A tryptophan sits in a helix of the target, a turn away from a phenylalanine, forming an aromatic patch bordered by acidic side chains and a threonine-rich stretch. The target is TusB, a subunit of a sulfurtransferase complex from Vibrio, and its partner here is a 64-residue minibinder. Every structure and binding outcome below is computed rather than measured.

Target sequence: MLHIVKSQTAINEAMQYAASQDIILLVEDAVYAANTHHHAFEYLSNGKLAIYVLMPDVDARGLRSCIDDNVVKADFNDWVTLTEAHETTLTWE

Starting binder: RILYEFKKGNPVEFIIRAFENLFGDEGREIAKKFKEILKKKDEEEQKKLAKQMLEIVLYMYKRQ

Folding the sequences together gives this model.
């Protein structure tokens, strides 16, 4: 399952709901949590899930240099691929 | 509203045209990928995937 997470406050719920094979894509303000110094990062780092971050949103916020090395950088083309690869998509706002 | 136009017409055709016409070279690249993906799917799967692509189209549109 693909989880689109749009806010920092939705990260914990999405991580608790997600199965071990699910993918997390951070978009909008949720991209701040891809920074290792952000308080919500611990929810991401404690999980075994693959974490992606939408780079247009990262770049719009000036965060490119702060993204943890284990977070996978994605563009819109990658978002299309992730959506096709997963039977179901959930959005967390 | 773009959501109304999506619901009224063929969802697969709408998504292809949106990617081709609204987002420049990036959108045309995505449309090309989407068309290749669709070749591997039946009509029901194509419609389901097109509905899922709508969020991406709307997201890209809002950024303009």
């Amino acid at each position: 399952m693909l989880h689109i997470v749009k806010s920092q406050t939705a990260i914990n719920e999405a991580m608790q709901y997600a199965a071990s094979q699910d993918i997390i894509l951070l978009v909008e303000d949720a991209v701040y949590a891809a920074n290792t110094h952000h308080h919500a990062f611990e929810y991401l780092s404690n999980g075994k899930l693959a974490i992606y971050v939408l780079m247009p949103d990262v770049d719009a916020r000036g965060l490119r240099s702060c993204i943890d090395d284990n977070v996978v950088k994605a563009d819109f083309n990658d978002w299309v691929t992730l959506t096709e690869a997963h039977e179901t998509t959930l959005t967390w706002e | 509203r773009i959501l109304y136009e999506f619901k009224k017409g063929n969802p697969v055709e709408f998504i292809i045209r949106a990617f081709e016409n609204l987002f420049g070279d990036e959108g045309r690249e995505i449309a090309k990928k989407f068309k290749e993906i669709l070749k591997k799917k039946d009509e029901e799967e194509q419609k389901k995937l097109a509905k899922q692509m709508l969020e991406i189209v709307l997201y890209m549109y809002k950024r303009q």

The binder meets the site with its third helix, which includes Ile30, Lys33 and Ile37, and its fourth, whose contacts run from Lys48 to Arg63. Each step makes substitutions in the best design so far and is compared with it.

Would I37R, in the third helix, help or hurt the interaction? It is predicted to hurt badly. The binder's Ile37 rests against the target's Glu84, and arginine keeps that contact while adding a salt bridge. However, the binder's Lys33, a turn away, loses its hydrogen bonds to the target's Asn77 and Thr81. The new charge pair may cost more in disturbed neighbours than it earns, and Ile37 stays.

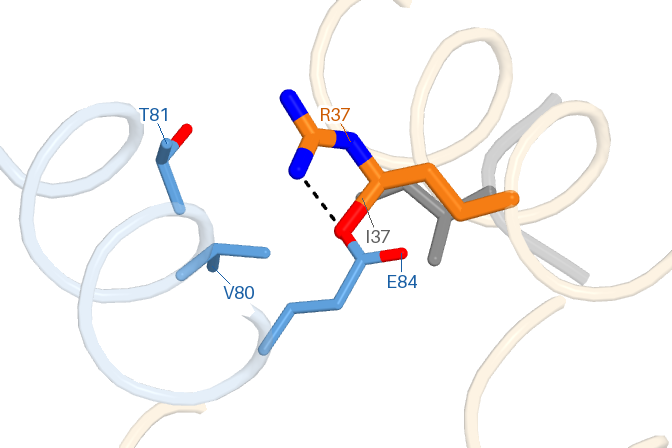
I37R beside the target's Val80, Thr81 and Glu84, with the old side chain gray, the new one orange and target residues blue. The close-ups each come from a single predicted structure, whose polar contacts are dashed; only those that persist from model to model count as bonds in the text.

Does Q52R, in the fourth helix, undermine what the design already does well? No, it improves predicted binding and is carried forward. Glutamine touches the target's Thr83 and hydrogen-bonds to the backbone of Glu87. Arginine bonds to the target's backbone at Thr83, His86, Glu87 and Thr88, and also to Thr89. Its long reach and broad hydrogen-donating tip probably suit the carbonyl oxygens exposed where the target's helix ends.

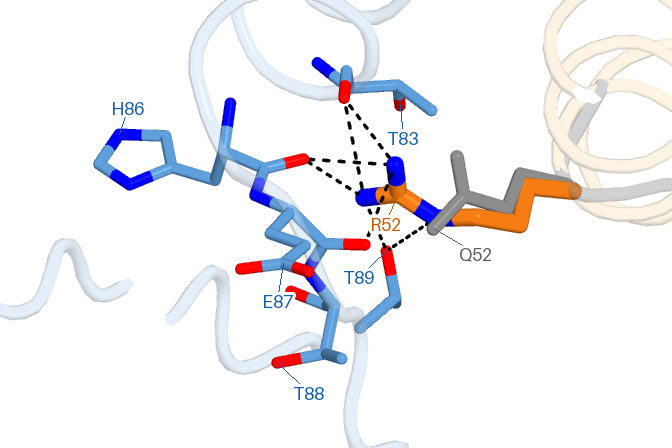
Q52R with the target's Thr83, His86, Glu87, Thr88 and Thr89.

Is there any binding benefit from I30L, in the third helix? Yes, there is a predicted benefit, and leucine is kept. Both side chains lie against the target's Phe76 and Asn77. Leucine gives up the target's Val80, while the binder's Lys33 settles against Val80 and Thr81 and its Arg63 leaves Phe76. Moving the side-chain branch may let neighbours fit better, though these mixed changes offer no clear explanation.

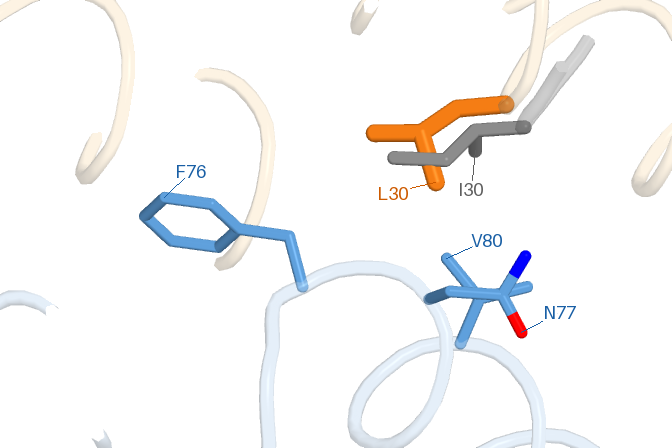
I30L with the target's Phe76, Asn77 and Val80.

Should you worry that R52M might wreck binding? Yes, to a degree: binding is predicted to worsen. Methionine still touches the target's Thr83 and Thr88 but makes none of arginine's hydrogen bonds. The binder's Lys48 picks up a bond to the target's Glu87 backbone, while the binder's Glu55 loses its bond to Thr91. Length without a polar tip seems insufficient, so arginine remains.

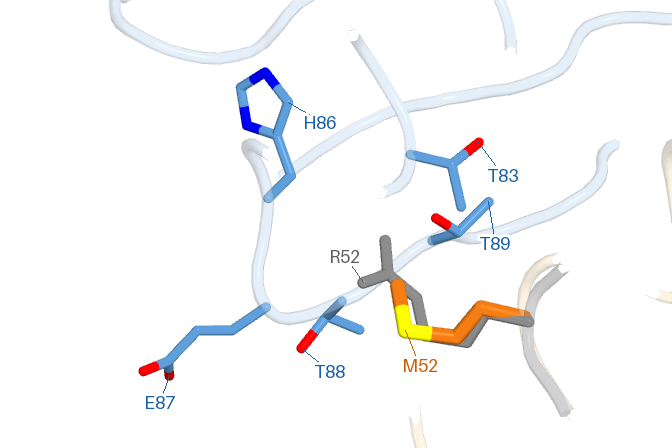
R52M beside the target's Thr83 and His86 through Thr89.

Would R52T help or hurt? It hurts, and the predicted loss is large. Threonine is polar but short, and of arginine's contacts it retains only the one against the target's Thr83. The binder's Arg63 also parts from the target's Pro56. A hydrogen-bonding group apparently does little here unless it can reach along the loop, and the substitution is dropped.

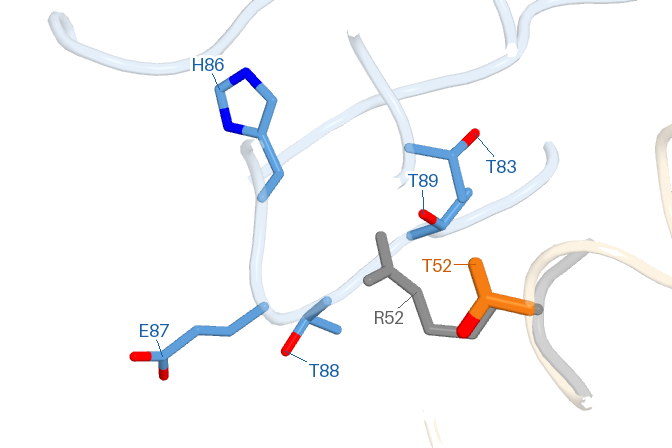
R52T with the target's Thr83 and His86 through Thr89.

Do K33N and Y59W, one in each contacting helix, undermine the best design so far? Yes, modelled binding falls sharply, and neither is kept. The binder's Asn33 still bonds to the target's Asn77 but lacks lysine's reach to Val80 and Thr81. The binder's Trp59 preserves tyrosine's hydrogen bond to the target's Asp57 and its contacts with Leu54, Phe76 and Trp79, while shifting from Glu28 toward Pro56. The shorter side chain, the bulkier ring or both could be responsible.

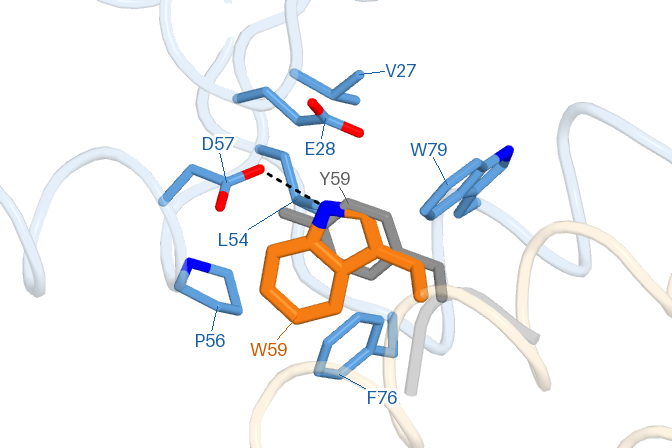
Y59W among the target's Glu28, Leu54, Pro56, Asp57, Phe76 and Trp79.

Is anything gained from Y59N with R63L, near the end of the fourth helix? Yes, predicted binding improves, and both are carried forward. The binder's Asn59 gives up the target's Glu28 and Leu54 but still bonds to Asp57 and touches Phe76 and Trp79. Its Leu63 sacrifices arginine's salt bridge with Asp57, stays against the target's Pro56 and adds Phe76, a nonpolar surface that plausibly suits leucine. Elsewhere, the binder's Lys40 replaces Lys41 as the charge partner of the target's Glu84. Neither substitution can be credited alone.

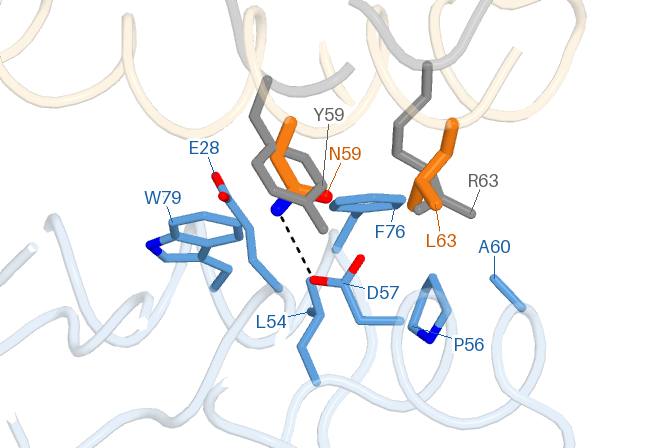
Y59N and R63L with the target's Glu28, Leu54, Pro56, Asp57, Phe76 and Trp79.

Is there reason to fear L49N, earlier in the same helix? Yes, binding is expected to be much weaker. Leucine lies against the target's Thr83, whereas asparagine only grazes Glu84. The binder also loses the salt bridge from its Lys40 and the bond from its Arg52 to the target's Glu87 backbone. Leucine's nonpolar bulk may steady these polar contacts, and it stays.

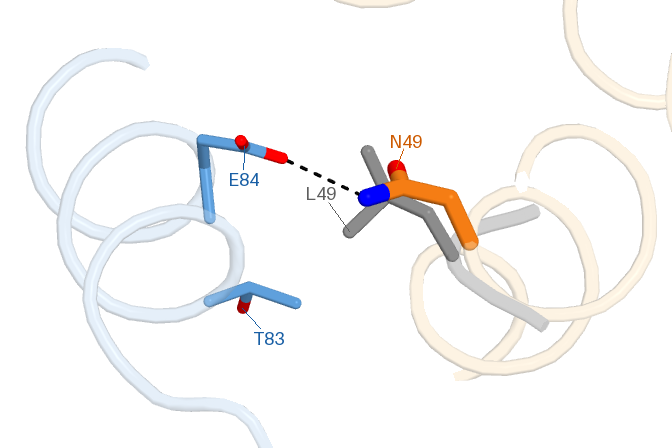
L49N beside the target's Thr83 and Glu84.

Would E26F with I37N, both in the third helix, help or hurt? The pair is predicted to hurt severely and is discarded. Beforehand, the binder's Glu26 just brushes the target's Phe76, and its Ile37 leans on Glu84. Afterwards the binder cannot be placed reliably, so there are no new contacts to interpret. Losing isoleucine may matter, as with I37R, but the added phenylalanine could equally be the cause.

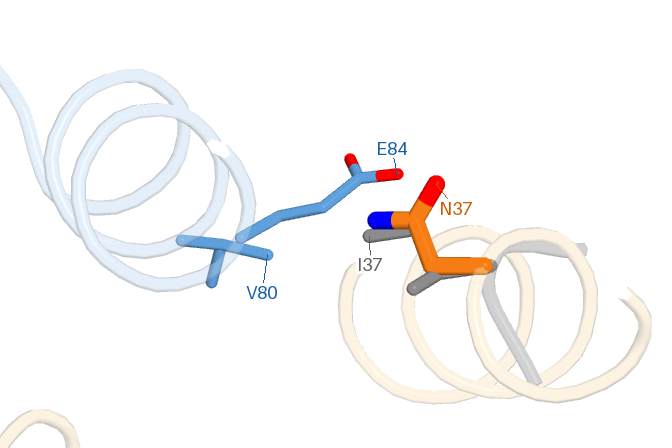
I37N, laid onto the earlier design's pose, with the target's Val80 and Glu84.

Does I56V, in the middle of the fourth helix, undermine the interaction? No, it keeps pace in the prediction, though without a gain Ile56 stays. Isoleucine spans the target's Trp79 and Val80, while valine, a carbon smaller, reaches only Trp79. The binder's Leu63 leaves the target's Phe76, but its Phe23 arrives there and its Leu49 meets Glu84, which may offset the losses.

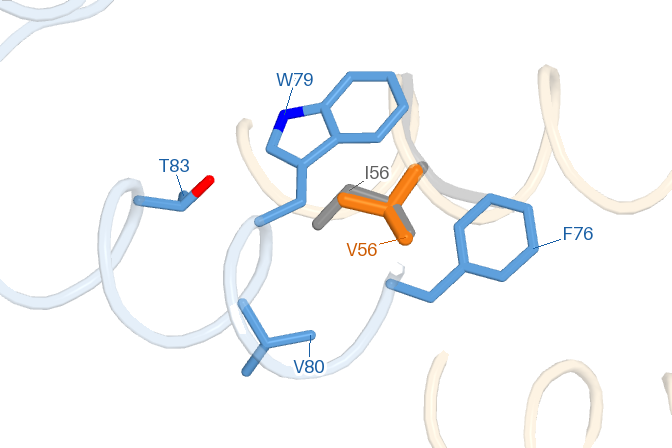
I56V with the target's Phe76, Trp79, Val80 and Thr83.

Does the neighbouring E55D bring any benefit? Neither benefit nor harm is predicted, so Glu55 remains. Both acids form a salt bridge with the target's Lys6 and touch Trp79. The shorter aspartate avoids the like charge of the target's Glu28 and bonds to Thr91, but no longer nestles against Lys6. The shared negative charge may matter more than the length.

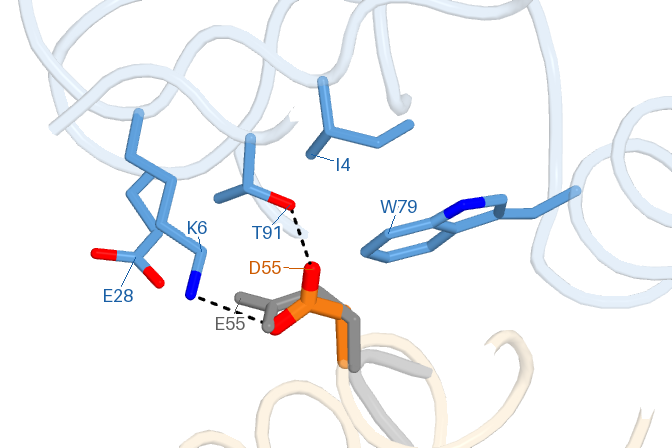
E55D with the target's Lys6, Glu28, Trp79 and Thr91.

Should R52T worry you now that the binder carries Asn59 and Leu63? Yes, predicted binding again becomes far worse, and arginine is retained. This time threonine hydrogen-bonds to the target's Thr83 and also touches Trp79 and Val80, but the bonds to His86, Glu87 and Thr89 are gone. The binder's Leu30 loses contact with the target's Asn77, and its Lys33 loses a hydrogen bond there. Fresh contacts from the binder's Phe34 and Lys41 evidently do not compensate.

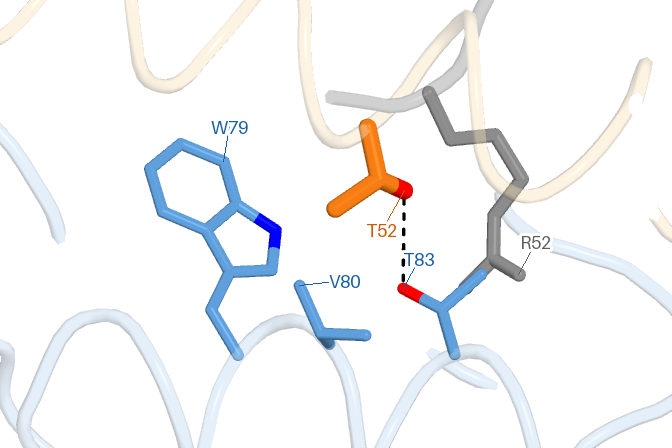
R52T, with the old binder laid onto the new pose, beside the target's Trp79, Val80 and Thr83.

Would R52Y help or hurt? It hurts the modelled interaction greatly and is set aside. Tyrosine is long enough to touch the target's Thr83 and Thr89 and to bond to the Thr89 backbone. Yet arginine's backbone bonds to Thr83, His86 and Glu87 disappear. A hydroxyl on a rigid ring probably cannot serve this spread of acceptors.

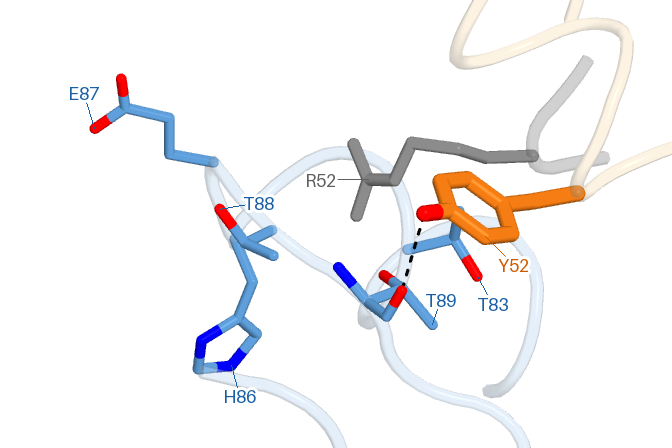
R52Y beside the target's Thr83 and His86 through Thr89.

Does M60L, in the fourth helix, undermine the best design so far? Yes, by a wide predicted margin, so Met60 stays. Methionine rests on the target's Phe76, and with leucine no dependable bound arrangement emerges. A flexible, unbranched chain may fit that ring where a branched one cannot, but there are no new contacts to confirm it.

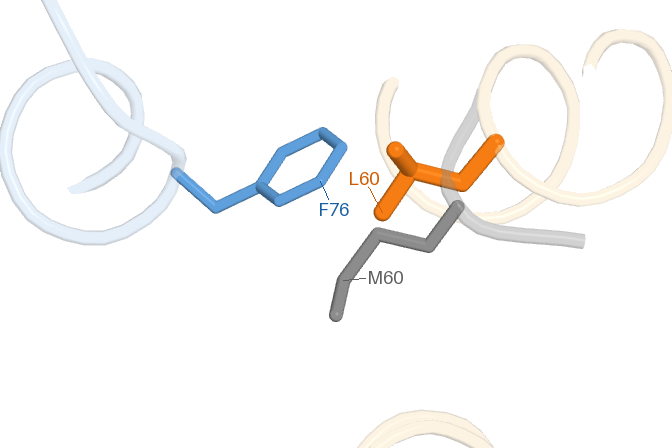
M60L, laid onto the earlier design's pose, next to the target's Phe76.

Is there any benefit from K62S, near the binder's tail? None: it is a large predicted liability, and lysine is kept. The binder's Lys62 forms a salt bridge with the target's Glu28 while sitting near the positive Lys6. Serine removes both the attraction and the possible repulsion, and the binder's placement becomes uncertain. This suggests that the attraction is worth more, although serine's weaker preference for helices could also contribute.

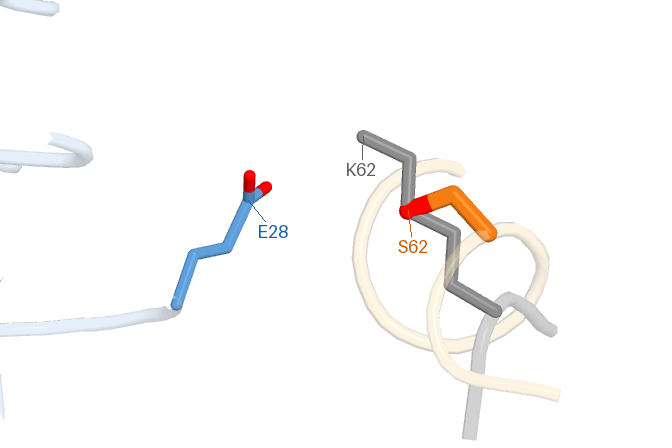
K62S, laid onto the earlier design's pose, with the target's Glu28.

Should you worry about combining R52K and M60Y? Yes, computed binding deteriorates greatly, and neither is adopted. The binder's Arg52 had bonded along the target's loop and its Met60 had touched Phe76, but the variant has no trustworthy position on the target. Lysine keeps the charge with less hydrogen-bonding range, and tyrosine adds rigid bulk. Their effects cannot be separated.

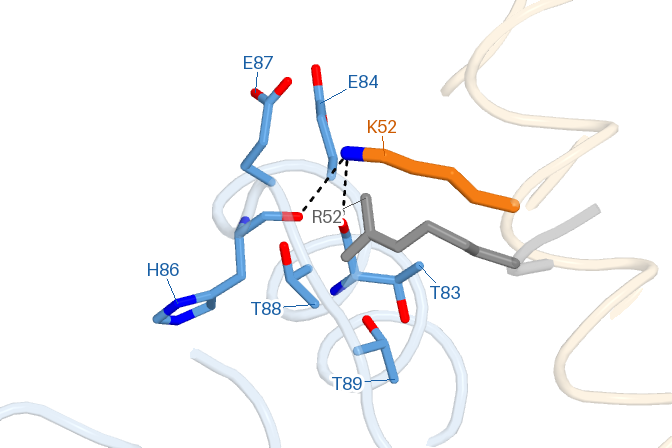
R52K with the target's Thr83, Glu84 and His86 through Thr89.

Would E55Y with N59S, a turn apart in the fourth helix, help or hurt? They are predicted to hurt a great deal, and both are dropped. Tyrosine removes the charge that pairs with the target's Lys6, and serine may be too short to reach Asp57 as asparagine does. The resulting complex is too uncertain to show which matters more.

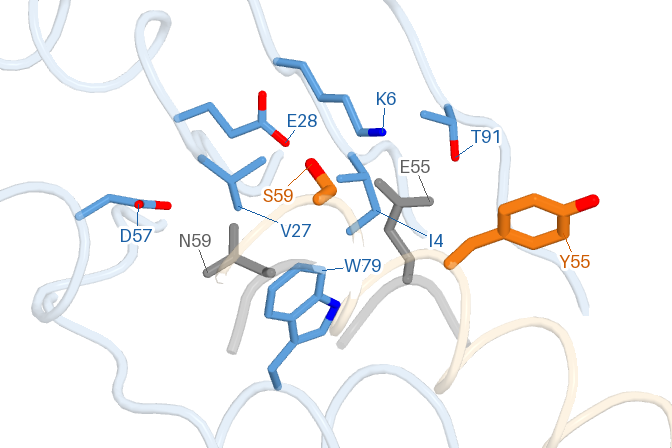
E55Y and N59S, laid onto the earlier design's pose, with the target's Lys6, Glu28, Asp57, Trp79 and Thr91.

Does I56N undermine what the design does well? Yes, predicted binding drops steeply, and isoleucine stays. Asparagine puts a polar amide where isoleucine covers the target's Trp79 and Val80, and the binder no longer docks convincingly. Since valine is tolerated here, nonpolar character probably counts for more than exact size.

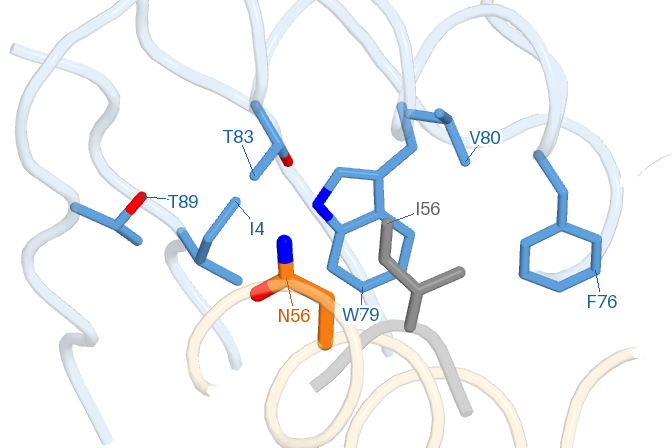
I56N, laid onto the earlier design's pose, with the target's Phe76, Trp79, Val80 and Thr83.

The best design overall carries I30L, Q52R, Y59N and R63L. Its predicted binding is far better than that of the starting binder, and its interface is modelled with confidence.

Final binder: RILYEFKKGNPVEFIIRAFENLFGDEGRELAKKFKEILKKKDEEEQKKLAKRMLEIVLNMYKLQ

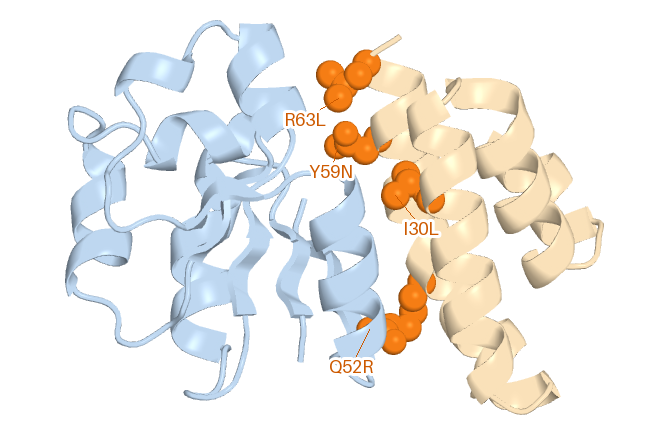
The whole final complex, with the target pale blue, the binder pale orange and the side chains that differ from the start as orange spheres.

Against this target, the predictions favor a nonpolar binder face over the helix bearing Phe76, Trp79, Val80 and Thr83. On the binder, that means leucine at 30 and 49, methionine at 60, and isoleucine or valine at 56, with Ile37 beside the target's Glu84. The binder's Asn59 and Leu63 are favored as a pair, bonding to the target's Asp57 and covering Pro56 and Phe76.

Around that face, the clearest preference is for arginine at binder position 52, where it donates hydrogen bonds to the backbone at the end of the target's helix. The predictions also favor an acid at 55 facing the target's Lys6 and a lysine at 62 facing its Glu28. Less directly, they support keeping the binder's Lys33 bonded to the target's Asn77 and Thr81. They argue against replacing Arg52, putting small polar side chains at 49 or 56, assuming that leucine can stand in for Met60, or adding a salt bridge at the expense of neighbouring hydrogen bonds.